A tryptophan on a loop just past a helix is the most distinctive residue of this site on the target, a DUF4440 domain-containing protein. The site also includes isoleucines, valines and a second tryptophan, along with prolines and several acidic side chains. The binder is a nanobody, and residues are numbered sequentially along each chain, not by an antibody scheme. However plausible they look, the structures and binding effects described here are all computed, not measured.

Target sequence: MSFSGAFTDLNARFTETVNGHDPHRWAALFSEDAVLIPAGEPSVTGRAGIETWAEGAMKIWNHLEIHDGGSCSTEGDVVWEQGTWTGNINVPDAKETMDISGNFLLVAEKEGSALRIKAHTWSVNPPN

Starting nanobody: QVQLVESGGALVQPGGSLRLSCAASGFIFSFSMMRWYRQAPGKEREWVAYINEHLRRISYEDSVKGRFTISRDDARNTVYLQMNSLKPEDTAVYYCAKAPSIFTAPEGASWGQGTQVTVSS

Modelled complex:
């Protein structure tokens, strides 16, 4: 079973909260016991810790675009999405920006007709 | 956990050269944004250069472009700053720094103790 509409909504809210620089609303997309696995960093457990991490991260991020590659539902309330992303980040002291891109995996839990993120990880590609 | 140790500062004449080293431990070196800063007496600390291998990015502050070269040696977990054509204006304490990640702001960066460079005419 596909949750393409629910992932479309989740991806839109994910993008909106990152691009709107709203760590609280972004972290609210995660379940209370969720795990964030940032590229090249220790994992962060729990919505509160994820919000704290995002306060630092959103000072760097200018723009994020999500380009999903597909989703898969399983029986029960757990579903997943994978795809690619592109973004632009600041290098504050240098007063420069850089374009970056990568891949992501997102595992969500059905909560009624909506989704709540249980686990999220991504990779960063070297530039072309 | 993160440890950064600068060395190589010295007194040199204008036009001279120095190579600074920053020995690093306690993190994934190639994925990290490594930076050099300097602070002259009575001035604010200023950014000099950064390097990140994974993103294949190197950048320099305008006043040092063409004269300074940042590099690294992964086998030694060391960042270098080769400083050529030194000017009295380059006199400062030079600091190596590591930001927490490429996705977070540099607040809470790890710093070394600094190494003094003096360019005396």
């Amino acid at each position: 079973m596909s949750f393409s509409g629910a992932f479309t909504d989740l991806n839109a809210r994910f993008t909106e909260t990152v691009n709107g620089h709203d760590p609280h609303r972004w972290a609210a997309l995660f379940s209370e016991d969720a795990v964030l696995i940032p590229a090249g960093e220790p994992s962060v457990t729990g919505r509160a810790g994820i919000e704290t991490w995002a306060e630092g991260a959103m000072k760097i991020w200018n723009h994020l675009e999500i380009h999903d590659g597909g989703s898969c539902s399983t029986e029960g309330d757990v579903v997943w999405e994978q795809g690619t992303w592109t973004g632009n980040i600041n290098v504050p002291d240098a007063k420069e920006t850089m374009d970056i891109s990568g891949n992501f995996l997102l595992v969500a839990e059905k909560e009624g007709s909506a989704l709540r993120i249980k686990a999220h990880t991504w990779s960063v590609n070297p530039p072309n | 956990q993160v440890q950064l140790v600068e060395s190589g500062g010295a007194l040199v004449q204008p036009g001279g050269s120095l190579r600074l080293s920053c020995a690093a431990s306690g993190f994934i070196f190639s994925f990290s944004m490594m930076r050099w800063y300097r602070q002259a007496p009575g001035k604010e600390r200023e950014w000099v250069a950064y390097i990140n291998e994974h993103l294949r990015r190197i950048s320099y502050e305008d006043s040092v472009k063409g004269r300074f070269t940042i590099s690294r040696d992964d086998a030694r977990n060391t960042v270098y700053l080769q400083m050529n054509s030194l000017k009295p204006e380059d006199t400062a304490v030079y600091y190596c720094a590591k930001a927490p990640s490429i996705f977070t702001a540099p607040e809470g960066a790890s710093w070394g103790q600094g190494t003094q460079v003096t360019v005396s005419s």

In the starting model, the binder's CDR3 loop sets F103 against that loop tryptophan, target W61, and against target A39, I100 and V124. From CDR2, binder Y50, R57 and S59 converge on target E96, while framework residues Y37 and W47 meet target D93.

## Trial 1: positions 104 and 105

The binder changes T to V at position 104 and A to M at position 105, and predicted affinity rises. Binder T104 lay against target G56 and A57, whereas V104 rests on target E41. Binder A105 touched target K59 and made a backbone hydrogen bond with G56. M105 gives up that bond but spans target K59, I60 and P92. Nearby, binder I102 gains target I89 and I100, and binder F103 leaves target A39.

Broader nonpolar contact probably outweighs the lost bond, though neither mutation can be credited alone. Both are carried forward.

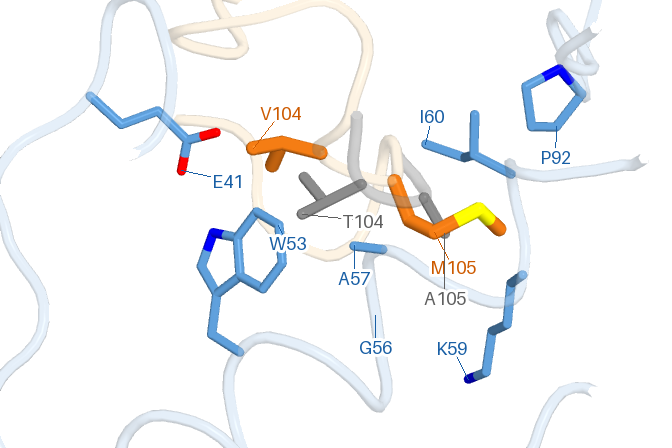
T to V at position 104 and A to M at position 105, with old side chains gray, new ones orange, and target residues, including E41, K59, I60 and P92, blue. Dashes in these pictures mark polar contacts in a single prediction; only those that persist from model to model count as bonds in the text.

## Trial 2: positions 31, 50 and 103

Combining F to W at position 31, Y to N at position 50 and F to L at position 103 is predicted to be severely damaging. The variant cannot be placed reliably on the target, so only the old contacts offer clues. Binder F103 sat among target W61, I100, W122 and V124, a hydrophobic pocket that leucine may underfill. Asparagine is probably too short to replace binder Y50 against target V91, A94 and E96. Binder F31 had only grazed target G40.

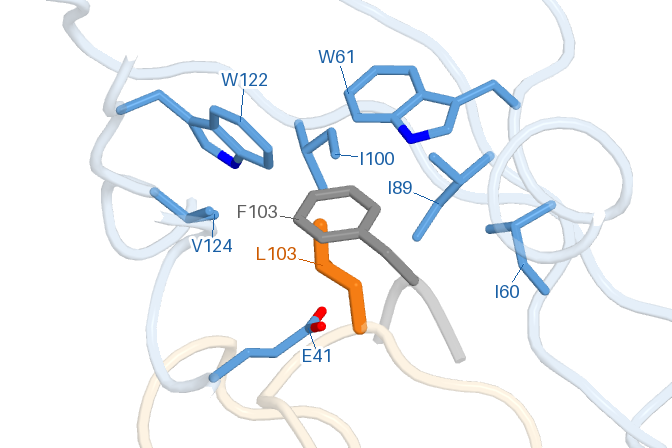
F to L at position 103, among target W61, I89, I100, W122 and V124.

## Trial 3: positions 57, 103 and 105

With R to K at position 57, F to V at position 103 and M to F at position 105, predicted affinity falls. Binder K57 keeps target M98 but loses the salt bridge to E96, so conserving a charge need not conserve its interaction. The small V103 touches target I89 in place of the pocket's tryptophans, and F105 lies on target G56 and A57 instead of K59, I60 and P92. Binder I102 also trades target I100 for V124, suggesting that CDR3 sits differently.

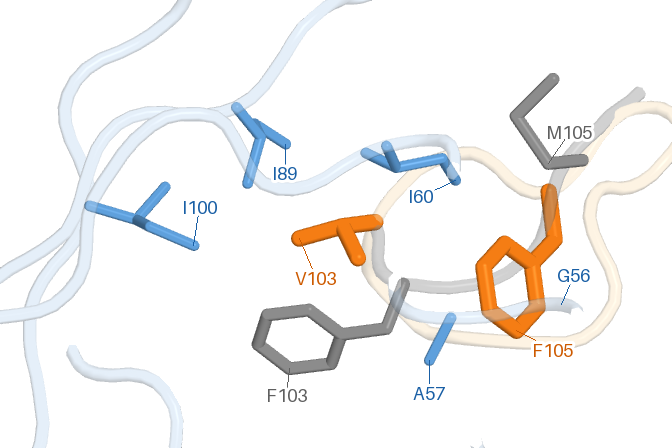
F to V at position 103 and M to F at position 105 near target G56, A57 and I89, with the old binder laid onto the new pose.

## Trial 4: positions 54 and 56

Changing H to L at position 54 and R to Y at position 56 is expected to hurt greatly, and no dependable complex emerges. Binder H54 and R56 had hydrogen-bonded to the target backbone at V124 and P127, respectively. A leucine side chain cannot make such a bond, and tyrosine may lack the flexible reach of arginine.

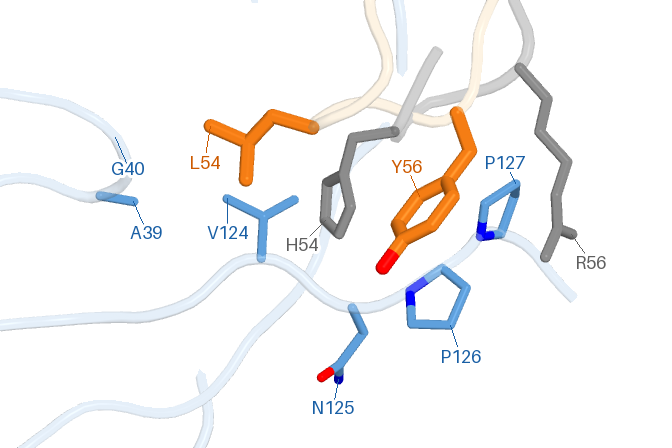
H to L at position 54 and R to Y at position 56, beside target V124, P126 and P127.

## Trial 5: positions 100 and 105

The pair P to N at position 100 and M to P at position 105 is computed to be highly unfavorable. Binder position 100 only brushes target G40 either way. The clearer change is at 105, where proline gives up target K59 and I60 and scarcely reaches P92. Its short ring may also constrain the loop. A new hydrogen bond from binder R57 to the backbone of target T97 evidently does not compensate.

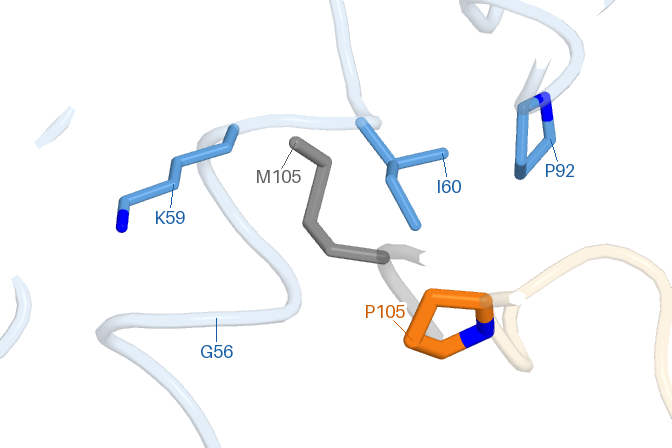
M to P at position 105, with target G56, K59, I60 and P92.

## Trial 6: positions 32 and 54

Changing S to D at position 32 and H to G at position 54 is expected to help. Binder position 32 has no lasting target contact before or after. Glycine loses the histidine's hydrogen bond to target V124 and just skims P126 and P127, while binder F31 now leans on target P126.

Removing the histidine may make room for that ring, although the contacts cannot show what the aspartate contributes. The hydrogen bond is dispensable here, so its loss alone is a poor explanation for trial 4. Both mutations join the best design so far.

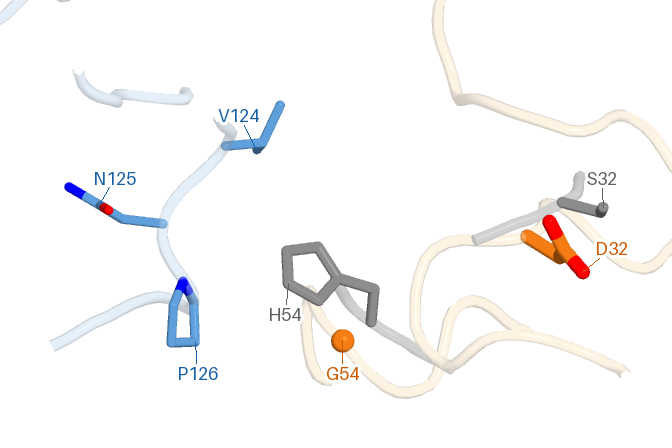
H to G at position 54 and S to D at position 32, with target V124, N125 and P126.

## Trial 7: positions 31, 56 and 103

After F to V at position 31, R to S at position 56 and F to K at position 103, predicted affinity falls steeply. The binder's placement becomes uncertain. Lysine would bring a charge into the hydrophobic pocket at target W61, which is usually costly. Serine probably cannot reach target P127 as binder R56 did, and valine offers less surface than F31 to target V124 and P126.

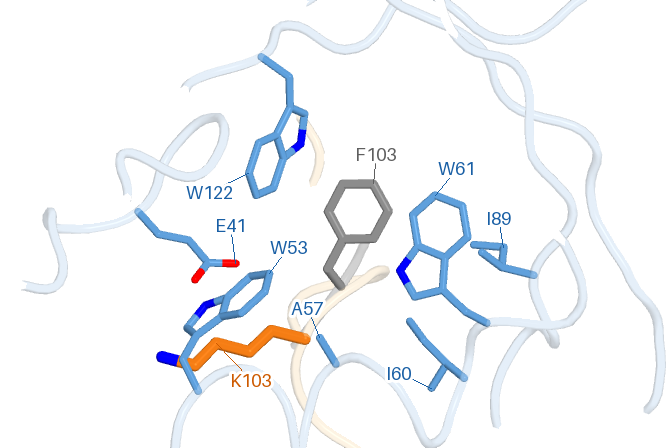
F to K at position 103, near target I60, W61, I89 and W122.

## Trial 8: positions 55, 59 and 100

Together, L to V at position 55, S to N at position 59 and P to R at position 100 are computed to be unfavorable. Binder V55 still meets target M98, N59 still hydrogen-bonds to target E96, and R100 settles against target E41 and P42. However, binder V104 loses target E41 and binder F31 loses target P126. The long arginine may displace V104, but with gains as well as losses, the contacts give no clear explanation.

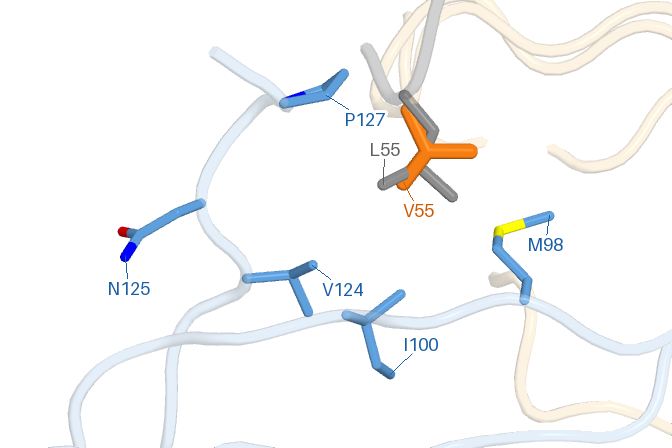
L to V at position 55, beside target M98, I100 and V124.

## Trial 9: positions 31 and 104

Mutating F to M at position 31 and V to K at position 104 is predicted to be very damaging. Binder M31 loses the ring's contacts with target V124 and P126. Lysine might seem a natural partner for target E41, yet it lies against target W53 instead. Binder I102, M105 and P106 lose target I100, K59 and P92, respectively, which suggests a disturbance spreading along CDR3.

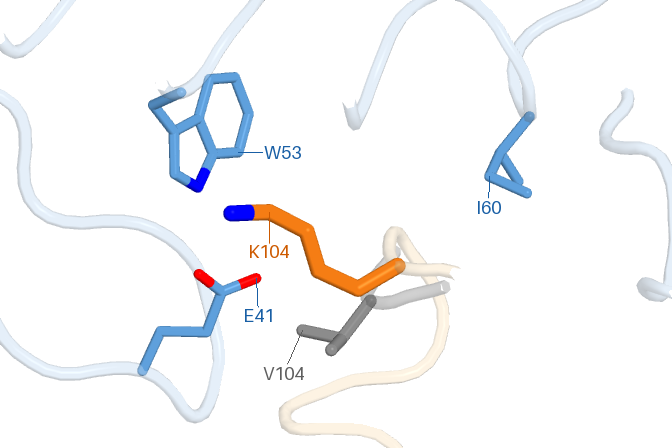
V to K at position 104, with target E41, W53 and I60.

## Trial 10: positions 50, 100 and 103

This trial makes Y to F at position 50, P to S at position 100 and F to Y at position 103, and predicted affinity falls sharply. There is no trustworthy model of the new contacts. Phenylalanine lacks the hydroxyl that lets binder Y50 bond to target E96, while Y103 would add a hydroxyl to a largely nonpolar pocket. Binder P100 made only glancing contact, but serine could loosen the loop. Any of these conservative-looking mutations could contribute.

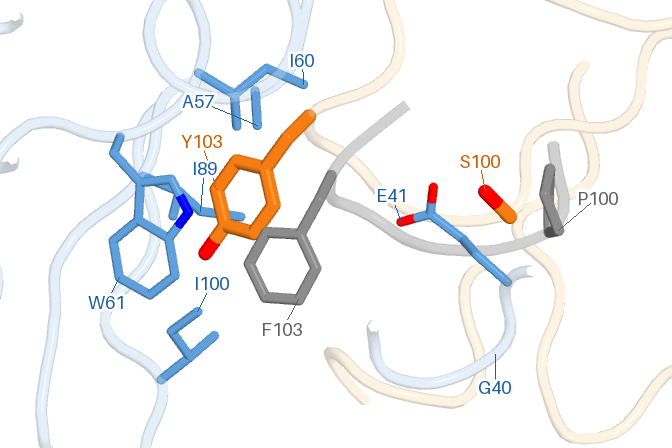
F to Y at position 103 and P to S at position 100 near target G40, E41, W61 and I100, with the variant laid onto the earlier design's pose.

## Trial 11: positions 100, 104 and 105

The set P to N at position 100, V to N at position 104 and M to A at position 105 is expected to hurt badly. Binder N100 stays marginal, and N104 hydrogen-bonds to target E41 where valine rested against it. A105 loses target K59 and I60 and hardly meets P92, which binder P106 also leaves. New polar contacts, including a salt bridge from binder R35 to target D93, seem not to repay the lost packing.

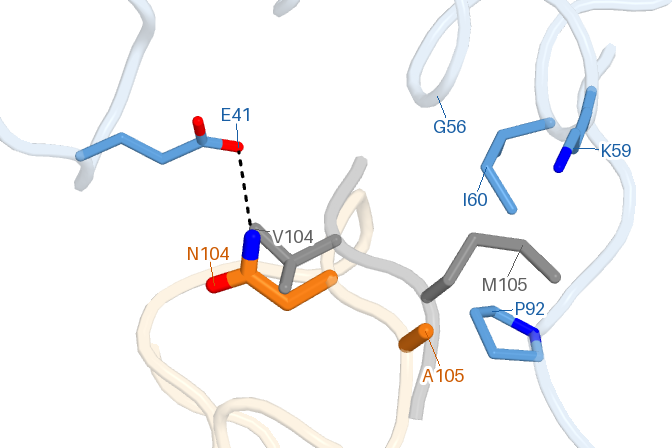
M to A at position 105 and V to N at position 104, with target E41, K59, I60 and P92.

## Trial 12: positions 50, 101 and 105

Introducing Y to Q at position 50, S to I at position 101 and M to V at position 105 is computed to be strongly unfavorable. Binder Q50 loses the hydrogen bond to target E96 and only grazes V91, P92 and A94. I101 cannot reproduce the serine's bond to target E41, and V105 holds no persistent contact. Binder R35 and R57 find new polar partners, but these apparently cannot offset losses at every mutated position.

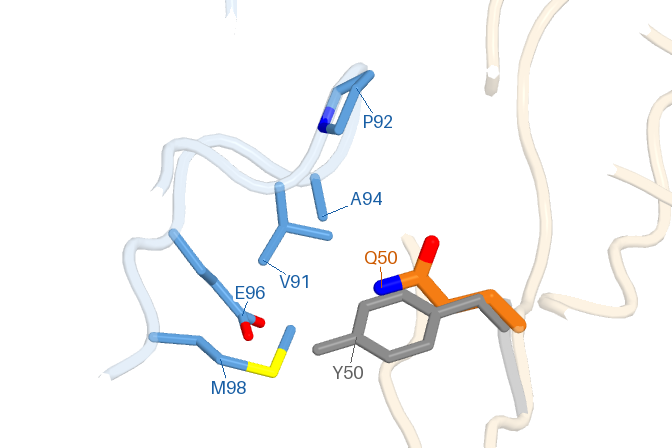
Y to Q at position 50, facing target V91, P92, A94 and E96.

## Trial 13: positions 100 and 104

With P to N at position 100 and V to S at position 104, predicted affinity falls. Binder N100 again just brushes target G40, S104 hydrogen-bonds to target E41, and binder F31 loses target P126. As in trial 11, a new bond to E41 brings no net benefit, perhaps because both partners must shed water to form it.

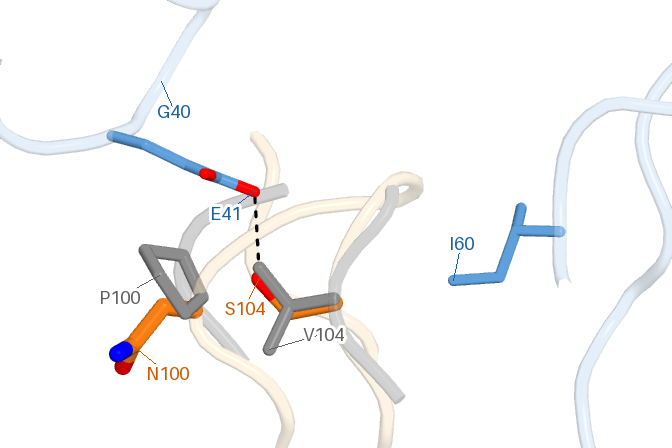
V to S at position 104 and P to N at position 100, with target G40, E41 and I60.

## Trial 14: positions 102 and 105

Exchanging I to F at position 102 and M to L at position 105 is predicted to be highly damaging. Binder F102 keeps target I89 and I100 and adds V124, while L105 keeps target I60 and P92 but loses K59. Other binder residues gain contacts, so the size of the drop is not well explained. The ring may crowd the pocket, or branched leucine may fit less well than flexible methionine.

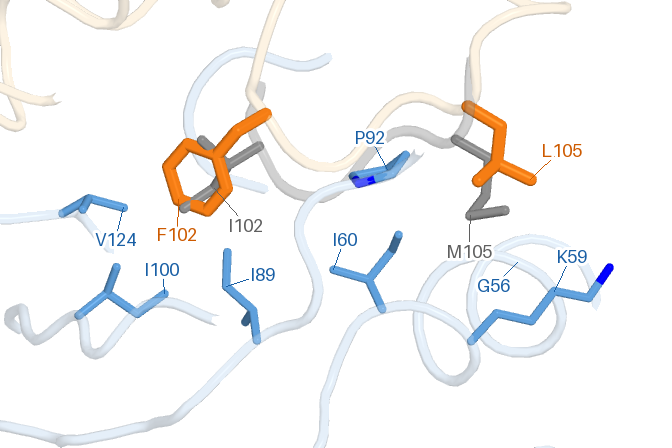
I to F at position 102 and M to L at position 105, among target K59, I60, I89, P92, I100 and V124.

## Trial 15: positions 29, 31 and 100

Combining F to S at position 29, F to E at position 31 and P to Q at position 100 is predicted to be advantageous. Binder position 29 has no stable target contact in either form. E31 lies against target G40 instead of V124 and P126, and Q100 rests on target P42, where proline only skimmed G40 and E41. Binder L55 also gains target I100.

A closer fit to the target loop from G40 to P42 may explain the gain. Reaching P42 is no guarantee, though, since binder R100 did so in trial 8. All three mutations are kept.

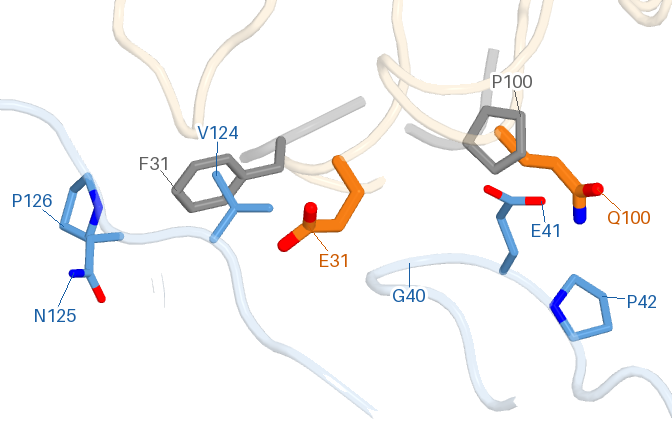
F to E at position 31 and P to Q at position 100, with target G40, P42, V124 and P126.

## Trial 16: positions 31, 100 and 107

Changing E to M at position 31, Q to P at position 100 and E to G at position 107 is expected to hurt severely compared with the best design so far. Binder M31 meets target V124 instead of G40, and P100 gives up target P42. Binder L55 loses target I100, and binder M105 loses target K59. Position 107 has no sustained target contact in either design, so any effect of glycine is probably indirect, perhaps through a more flexible CDR3.

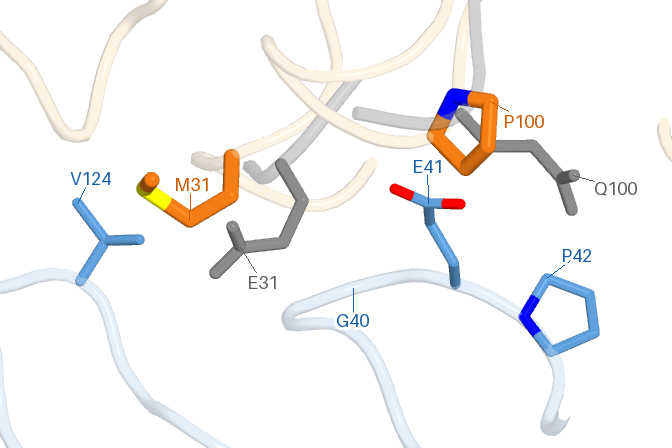
E to M at position 31 and Q to P at position 100, with target G40, E41, P42 and V124.

## The resulting design

The best design overall comes from trial 15 and includes the mutations of trials 1 and 6. Its predicted affinity is far above that of the start, and its interface is modelled with confidence.

Final nanobody: QVQLVESGGALVQPGGSLRLSCAASGFISSEDMMRWYRQAPGKEREWVAYINEGLRRISYEDSVKGRFTISRDDARNTVYLQMNSLKPEDTAVYYCAKAQSIFVMPEGASWGQGTQVTVSS

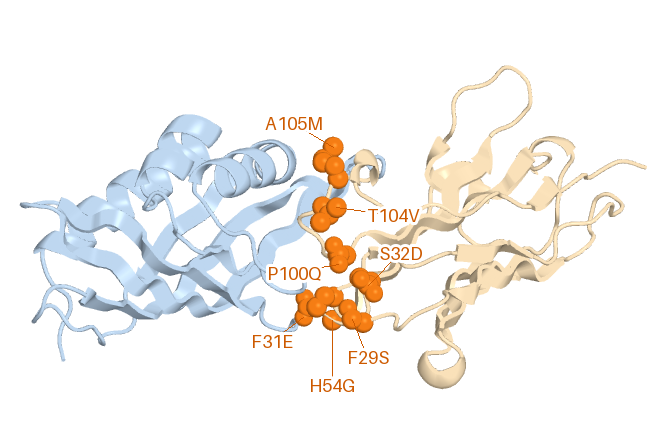
The whole final complex, with the target pale blue, the binder pale orange, and side chains that differ from the start as orange spheres.

## What the target wants from a binder

Because every trial combines mutations, the preferences at single positions are inferences. The predictions favor a hydrophobic stretch in CDR3: I102 against target I89 and I100, F103 in the pocket at target W61 and W122, a compact V104 on target E41, and a long, flexible M105 across target K59, I60 and P92.

Around this core, they favor keeping well-placed polar groups. Binder Y50, R57 and S59 bond to target E96, R56 reaches the backbone of target P127, S101 bonds to target E41, and Y37 bonds to target D93 with W47 alongside. Glycine suffices at binder position 54, and E31 and Q100 appear to suit target G40 and P42.

The predictions argue against a smaller, charged or hydroxyl-bearing residue at binder position 103, a polar one at 104, and a short, branched or aromatic one at 105. They also disfavor the variants that replace Y50 or R56. An added hydrogen bond or salt bridge is not expected to help when it comes at the cost of the hydrophobic fit of CDR3.